The starting design is a 119-residue nanobody that sits against helices, strands and a loop of its target, the probable chemoreceptor glutamine deamidase CheD from Haloferacales.

Target sequence, possibly one domain of the protein: MTRDRQRRSSAQLKQVGIAEYAVVTDETVLSTSGVGSCLGIVLRDSFNDVSGLIHVMLPTAEESRDGNPAKFVDTGLPLLIEEMVEAGASKRRLEGWVVGGSEMLSFSSDGDSIGGRNIAAAKQGFKQYGIDVAGTDVGGSHGRSIRFDPASESVSIQTAADNTTQTI

Starting nanobody: QVQLQESGGGLVQPGGSLRLSCAASGFNLNDGPNYWVRQAPEKGLEWVSTILAIEGSTYYKDSVKGRFTVSRDNAKNTLYLQMNSLKPEDAAQYYCARANATTGEYPYRGQGTQVTVSS

In silico complex, binder last:
């Protein structure tokens, strides 16, 4: 009925720290920075308008693990999924983006990197939970910052070595 | 009416055991993740344990790993926390809770049940 030309207010921003996550059900932009060998994982249910971002550090929890499940790919991914479902998402409608996993801090003599193992764990988790891959930007040797905009359903990535923004 | 009600607290000696229960009514515990949190006098809420709904995976604060076990009985809609090898630092009011995933807080909880470890 109303044809008011009132502009949308600026989108709110929720910053997600390392080993943290957040779920939003509005147009709030989800953001995380400092993504080196860590991963930023974005999940989205576009039908129910539920979005989540988690910043995981390590691929798997160990026997003497830190109590925070958001720190690890294998524990953080199912936690994010279940919190998104609680917020109204349908598990079978989830699509996701995986960003990060650079090889900046490889000190292993056998050549395995934390970044590479994180990427592998995320791929396995997406397969295990039936999450459609919407995009990836993984590997390399640079740090990344990530923004997910629910309104455009896009992930914007800024690298430390590049002032330009890549969108996936 | 949506309610969580904790029970099973009490006084035990160091090294003793208690089993806490949390009866849920008005909703199913299997609708999302469930949490045990605790609060000592003049302290904030401290996360203790998480159990996921669908897969039943469990997670624990480092200081309680190996001593505490969270579980859920879906038929009874009841959450449990088995606490073994209790220490004085475990003394607190214990709550079962649901999270607000946007804020990371635990606003949805019962009245709690007191655990006291004698010294």
């Amino acid at each position: 009925m109303t044809r008011d030309r009132q502009r949308r207010s600026s989108a709110q921003l929720k910053q997600v720290g390392i080993a943290e996550y957040a779920v939003v059900t509005d147009e709030t932009v989800l953001s995380t920075s400092g993504v080196g060998s860590c991963l930023g994982i974005v999940l989205r249910d576009s039908f129910n308008d539920v979005s989540g971002l988690i910043h995981v550090m390590l691929p798997t929890a160990e026997e003497s693990r830190d109590g925070n499940p958001a720190k690890f790919v294998d524990t953080g991914l199912p936690l994010l999924i279940e919190e998104m479902v609680e917020a109204g998402a349908s598990k079978r409608r989830l699509e996701g983006w995986v960003v990060g996993g650079s090889e900046m801090l490889s000190f292993s003599s056998d050549g395995d990197s934390i970044g590479g193992r994180n990427i592998a764990a995320a791929k396995q988790g997406f397969k295990q939970y039936g999450i459609d891959v919407a995009g990836t930007d993984v590997g390399g040797s640079h740090g990344r910052s990530i923004r997910f905009d629910p309104a455009s359903e896009s992930v914007s990535i800024q690298t430390a070595a590049d002032n330009t923004t890549q969108t996936i | 009416q949506v309610q969580l009600q904790e029970s099973g607290g009490g006084l035990v000696q160091p090294g003793g055991s208690l089993r806490l229960s949390c009866a849920a009514s008005g909703f199913n515990l299997n609708d999302g993740p469930n949490y045990w949190v605790r609060q000592a006098p003049e302290k904030g809420l401290e996360w203790v344990s998480t159990i996921l709904a669908i897969e039943g995976s469990t997670y624990y604060k480092d200081s309680v790993k190996g001593r505490f076990t969270v579980s859920r009985d879906n038929a009874k809609n009841t959450l449990y926390l088995q606490m073994n090898s209790l220490k004085p630092e475990d003394a607190a009011q214990y709550y079962c809770a649901r999270a607000n995933a946007t804020t990371g807080e635990y606003p949805y909880r019962g009245q709690g049940t007191q655990v006291t470890v004698s010294s």

All structures and binding outcomes here are computed predictions, not measurements. Residues are numbered sequentially along each chain, without an antibody numbering scheme.

The binder's Pro33 and Tyr35 (CDR1), Leu52 to Ile54 (CDR2) and Arg98 (CDR3) meet the target helix that carries Pro78, Leu79, Glu82, Glu83 and Glu86. CDR3 also reaches target Val23 on a strand, while binder Trp47 and Tyr59 rest against target Pro69. Every mutation is made in the binder, and each variant is compared with the parent sequence, the best design up to that point.

## Variant 1: P33N and L52I

Binder Pro33 lies against target Glu82 and Glu83, and binder Leu52 against target Pro78, Leu79 and Glu82. What do P33N and L52I do together?

The variant scores far below the parent sequence, and no reliable binding pose emerges. Both mutations could disturb the fit against the helix, but this pair cannot separate their effects.

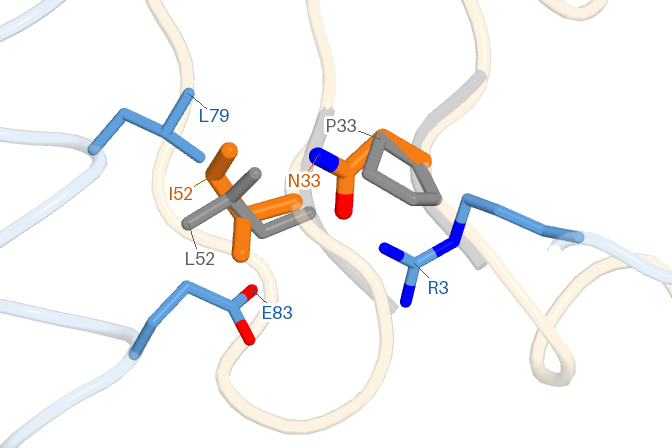
P33N and L52I near target Arg3, Leu79 and Glu83, with the old binder overlaid on the new pose (old side chains gray, new ones orange, target residues blue). The close-ups each come from a single predicted structure, whose polar contacts are dashed; the text goes by what most predictions agree on, which may be fewer bonds.

## Variant 2: G32H and L52N

Binder Gly32 only grazes target Glu82 and Glu86, while binder Leu52 sits on the helix. How does G32H with L52N fare?

It underperforms badly in silico, leaving the nanobody's placement uncertain. Asparagine may be too polar for the leucine's site, or histidine may crowd CDR1.

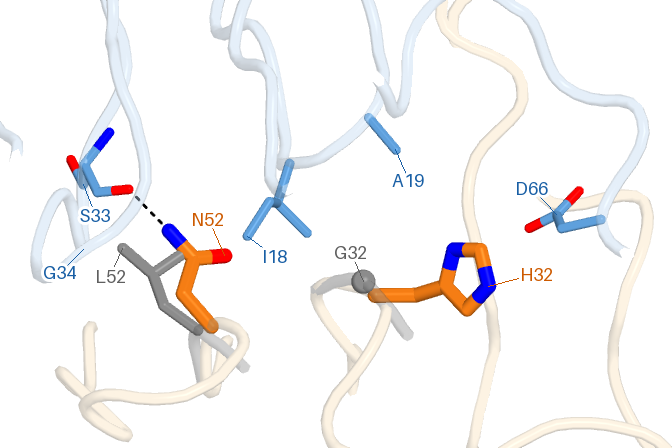
G32H and L52N, with the old binder overlaid on the new pose, near target Ile18, Ala19, Ser33, Gly34 and Asp66.

## Variant 3: A53K and E55W

The backbone of binder Ala53 hydrogen-bonds to target Glu82, and binder Glu55 bonds to and leans on target Tyr129. What follows from A53K with E55W?

The pair is predicted to be strongly deleterious, with no dependable pose. CDR2 may lack room for one or both of the larger side chains.

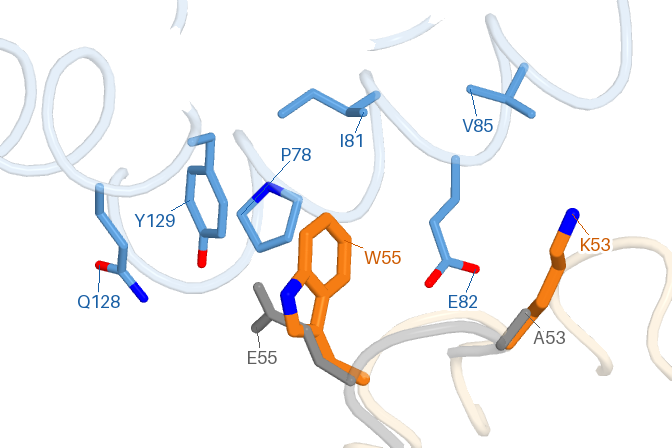
A53K and E55W with target Pro78, Ile81, Glu82, Val85, Gln128 and Tyr129.

## Variant 4: A53R

Binder Ala53 meets the acidic target Glu82 through its backbone. What does A53R do?

This variant scores far below the parent sequence and cannot be placed with confidence. Arginine could in principle pair with glutamate, but a long side chain probably fits poorly where the backbone comes so close. The same may apply to the earlier lysine.

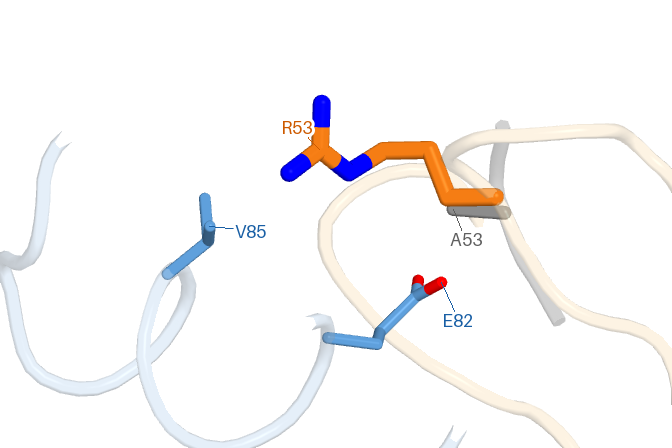
A53R with target Glu82 and Val85.

## Variant 5: A53V and Y106F

Binder Ala53 bonds to target Glu82, whereas binder Tyr106 has no lasting target contact. How do A53V and Y106F fare?

They outperform the parent sequence in silico, and both are carried forward. Val53 keeps the backbone bond and also nestles against target Glu82, while binder Ile54 gains contact with target Pro78 and Ile81. A snugger CDR2 is a plausible reason, although Y106F may contribute indirectly.

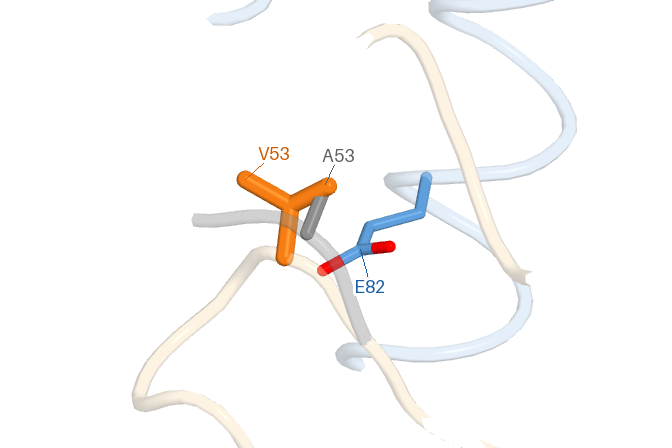
A53V with target Glu82.

## Variant 6: T102S

Binder Thr102 now makes a backbone hydrogen bond to target Lys14 and also bonds to the backbone of target Val23. What is the effect of T102S?

It is predicted to be deleterious. Serine retains both bonds, so they do not explain the drop. Threonine's methyl group may help hold the loop in shape.

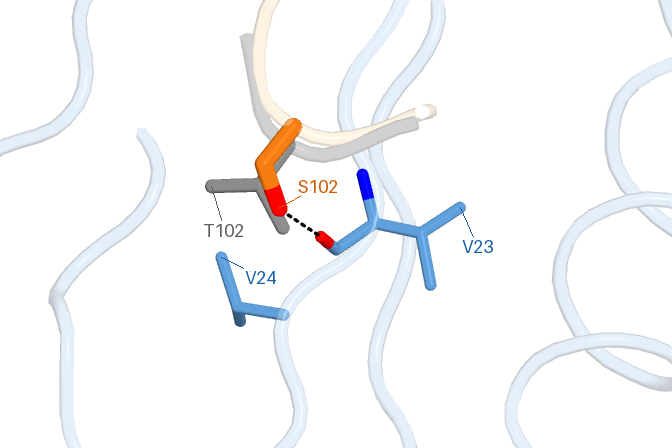
T102S with target Val23 and Val24.

## Variant 7: E55G

In the current parent sequence, binder Glu55 hydrogen-bonds to target Gln128. What happens with E55G?

The variant scores about level and is not kept. Glycine makes no stable contact, and binder Ile54 loses touch with target Ile81. These interactions seem to add little.

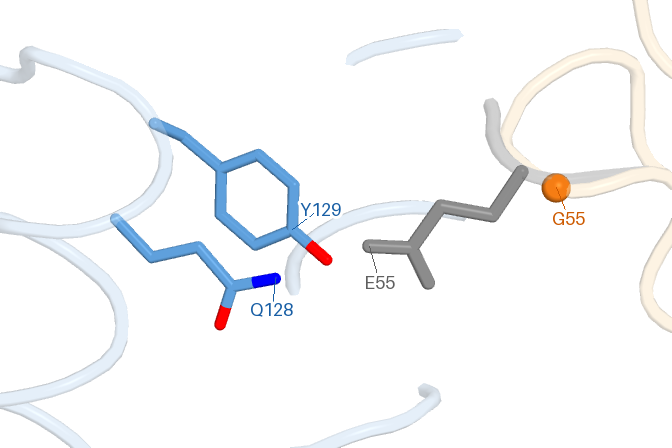
E55G with target Gln128 and Tyr129.

## Variant 8: L52I

Binder Leu52 rests on target Pro78, Leu79 and Glu82. How does L52I fare alone?

It underperforms by a wide margin in silico, and the pose becomes uncertain. Isoleucine matches leucine in size but branches nearer the backbone, which suggests that this site selects for shape as well as hydrophobicity.

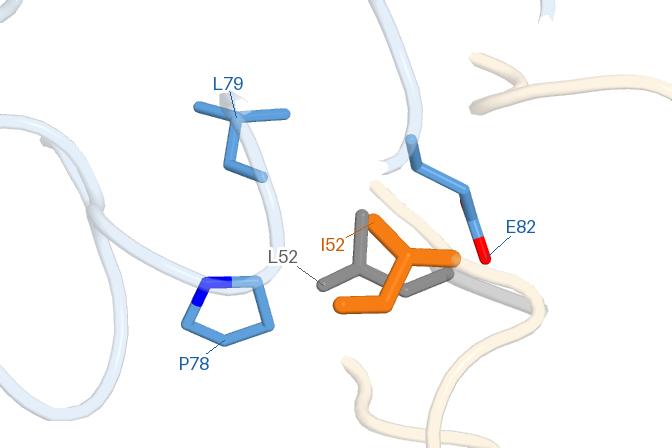
L52I with target Pro78, Leu79 and Glu82.

## Variant 9: D31S

Binder Asp31, in CDR1, brushes target Glu86. What does D31S do?

It scores above the parent sequence and is carried forward. Serine's contact with that glutamate is just as faint, so the gain may come from removing a negative charge near an acidic helix.

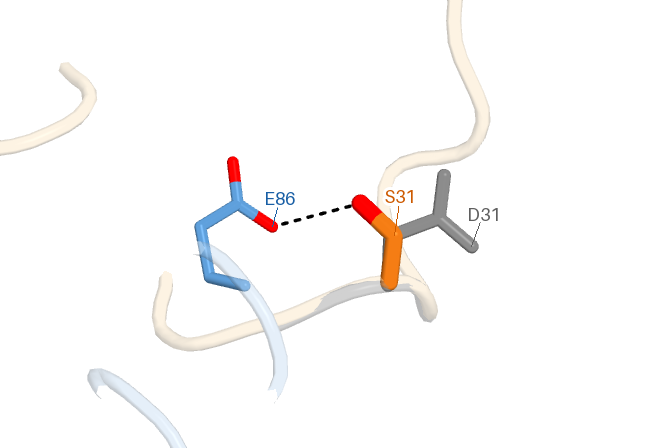
D31S with target Glu86.

## Variant 10: P33N

Binder Pro33 sits against target Glu82 and Glu83. What follows from P33N alone?

The mutation is predicted to be strongly deleterious, and no trustworthy pose remains. Proline probably supplies both a compact contact surface and a restraint on CDR1. Either mutation of variant 1 is thus enough for a large loss.

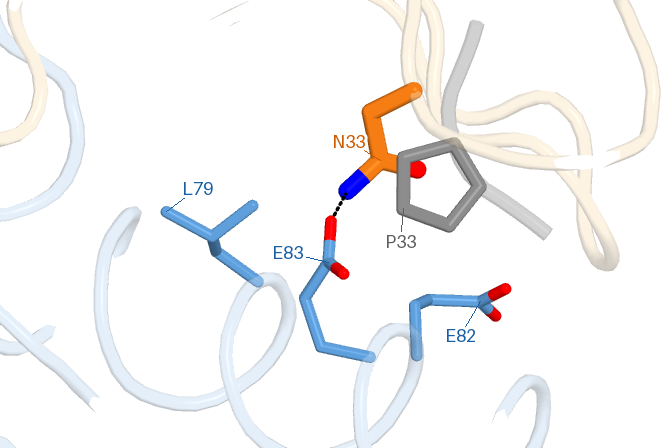
P33N with target Leu79, Glu82 and Glu83.

## Variant 11: T102S

Binder Thr102 still bonds to target Lys14 and Val23. How does T102S fare with D31S in place?

Again it scores below the parent sequence. This time serine only skims target Lys14, Ala22 and Val23, and binder Lys65 loses its bond to the backbone of target Arg65. The details differ, but both serine variants fit the idea that threonine steadies CDR3.

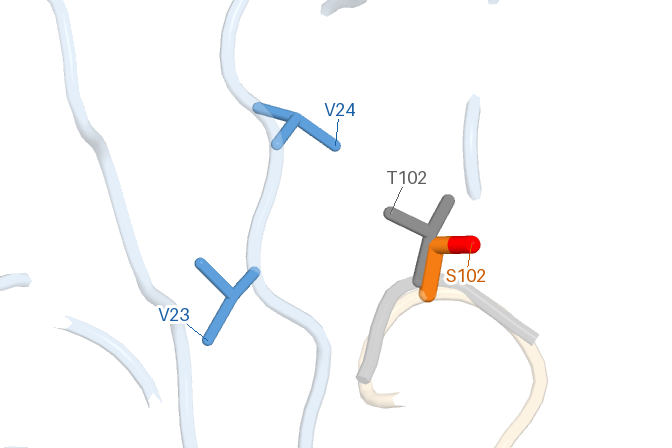
T102S with target Val23 and Val24.

## Variant 12: A99K

Binder Ala99, in CDR3, makes only glancing contact with target Tyr21 and Glu83. What is the effect of A99K?

The variant scores far above the parent sequence and replaces it. Lys99 reaches target Tyr21 and forms a hydrogen bond. Its positive charge probably also suits the acidic surroundings, although no salt bridge is seen.

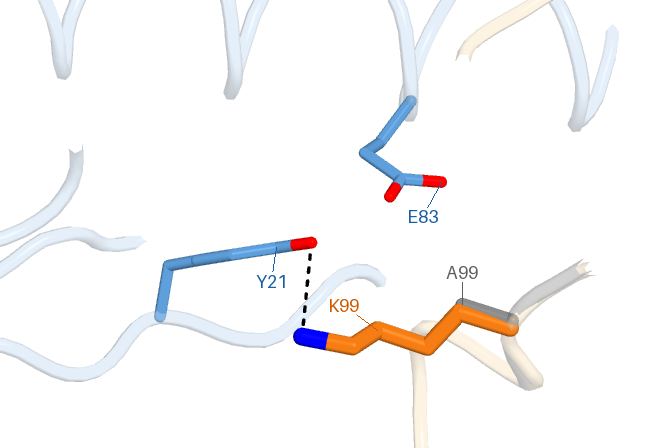
A99K with target Tyr21 and Glu83.

## Variant 13: V53A

Binder Val53 lies against target Glu82 and bonds to it through the backbone. What does the reversion V53A do?

It is predicted to be neutral, and valine stays. The backbone bond persists, but binder Ile54 leaves target Pro78. Meanwhile binder Pro33 gains target Leu79, and binder Glu55 bonds to target Glu82 and Tyr129. These shifts may offset one another, and valine's share in the gain of variant 5 remains unclear.

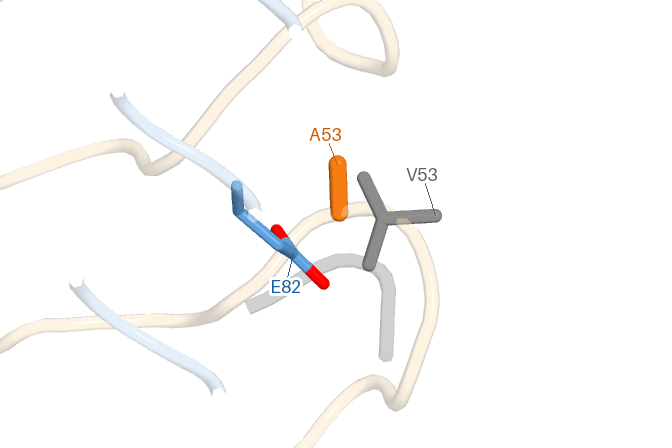
V53A with target Glu82.

## Variant 14: Y35I and L52D

Binder Tyr35 hydrogen-bonds to target Tyr21 and Glu83, and binder Leu52 covers target Pro78, Leu79 and Glu82. How do Y35I and L52D fare?

They underperform severely in silico, with no credible pose. Isoleucine cannot make tyrosine's side-chain bonds, and aspartate would bring negative charge to a partly nonpolar, partly acidic patch. Either could be responsible.

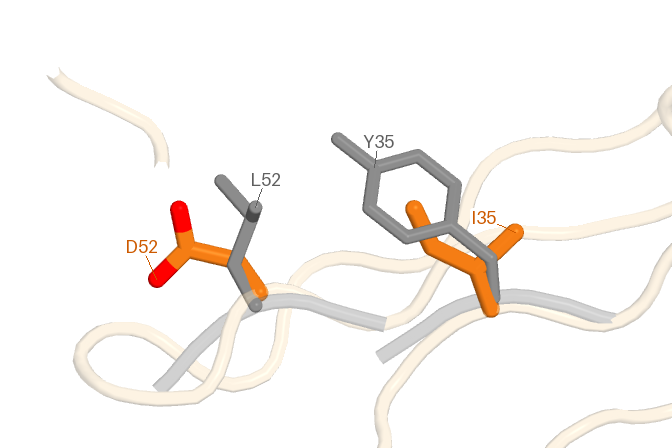
Y35I and L52D, with the old binder overlaid on the new pose and no target residue near enough to draw.

## Variant 15: K99V

Binder Lys99 hydrogen-bonds to target Tyr21. What happens with K99V?

It scores below the parent sequence. Valine hardly reaches target Tyr21 and Glu83, although binder Ser31 gains a bond to target Glu86. Like alanine, valine seems to lack the length and charged tip that suit this position.

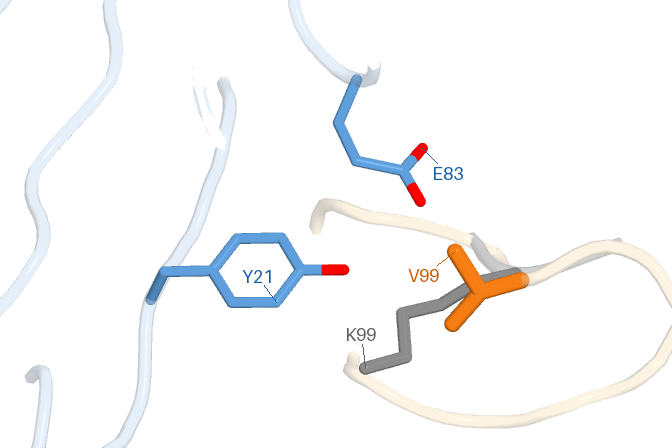
K99V with target Tyr21 and Glu83.

## Variant 16: T102G

Binder Thr102 links CDR3 to target Lys14 and Val23. What does T102G do?

It is predicted to be strongly deleterious. Glycine makes a backbone-to-backbone bond with target Val23, but the bond to target Lys14 is gone. The loss is larger than with serine, plausibly because glycine also gives up the hydroxyl and loosens the loop further.

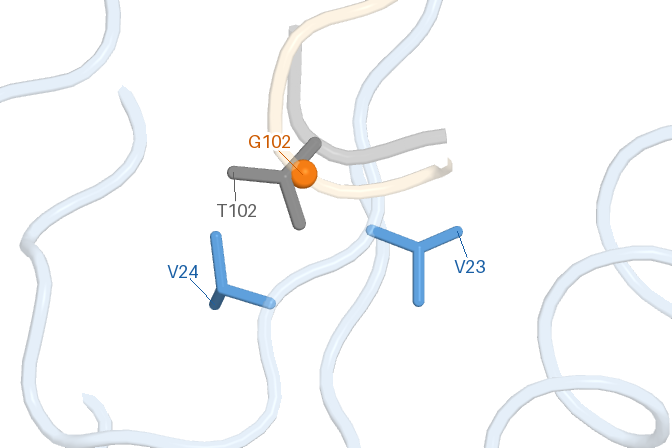
T102G with target Val23 and Val24.

## Variant 17: Y35P

Binder Tyr35 bridges target Tyr21 and Glu83. How does Y35P fare?

The variant underperforms the parent sequence in silico. Proline holds no consistent target contact, so the missing hydrogen bonds are a likely cause, perhaps along with backbone strain.

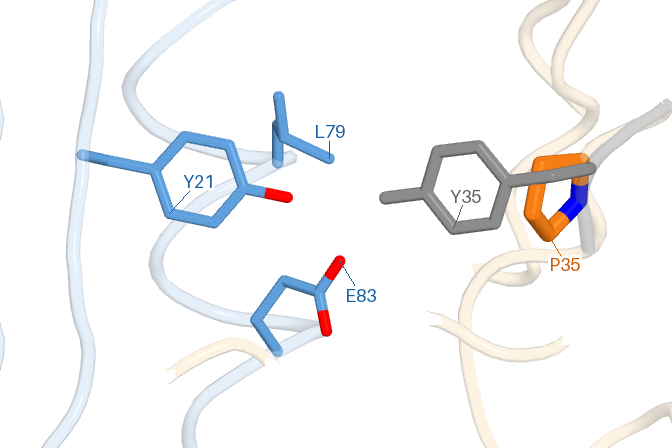
Y35P with target Tyr21, Leu79 and Glu83.

## Variant 18: V53N and K99E

Binder Val53 contacts target Glu82, and binder Lys99 bonds to target Tyr21. What follows from V53N with K99E?

The pair scores far below the parent sequence, and its pose is unreliable. Repulsion between the new glutamate and target Glu83 is a reasonable guess, but the asparagine's part is unknown.

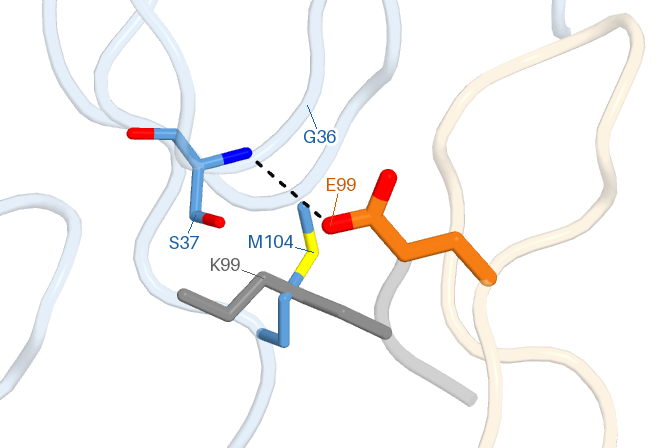
K99E, with the old binder overlaid on the new pose, near target Gly36, Ser37 and Met104.

## The resulting design

Variant 12 is the best overall. It carries D31S, A53V, A99K and Y106F, scores far above the starting design, and has a confidently predicted interface.

Final sequence: QVQLQESGGGLVQPGGSLRLSCAASGFNLNSGPNYWVRQAPEKGLEWVSTILVIEGSTYYKDSVKGRFTVSRDNAKNTLYLQMNSLKPEDAAQYYCARKNATTGEFPYRGQGTQVTVSS

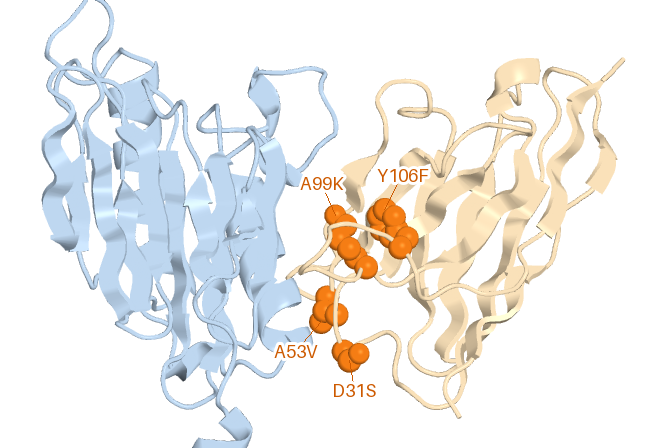
The final complex, with the target pale blue, the binder pale orange and the side chains that differ from the start as orange spheres.

## What this target wants

Against the target helix, the predictions favor closely fitting nonpolar side chains: proline at binder position 33, leucine at 52, and a small residue such as alanine or valine at 53. Where helix meets strand, they favor long hydrogen-bond donors, with binder Tyr35 and Lys99 both reaching target Tyr21. Threonine is preferred at binder position 102, beside target Val23, and serine over aspartate at 31, while position 55 can lose its side chain with little effect.

Binder Trp47, Ile54, Tyr59, Asp62, Lys65 and Ala101 also line the modelled interface, and binder Arg98 forms a salt bridge with target Glu86, but none of these is tested by mutation.

The predictions disfavor isoleucine at binder position 52, asparagine at 33, long basic residues at 53, and shorter side chains at 35, 99 or 102. Added negative charge facing the acidic helix also looks unfavorable, while positive charge appears to help only where the side chain has room to fit.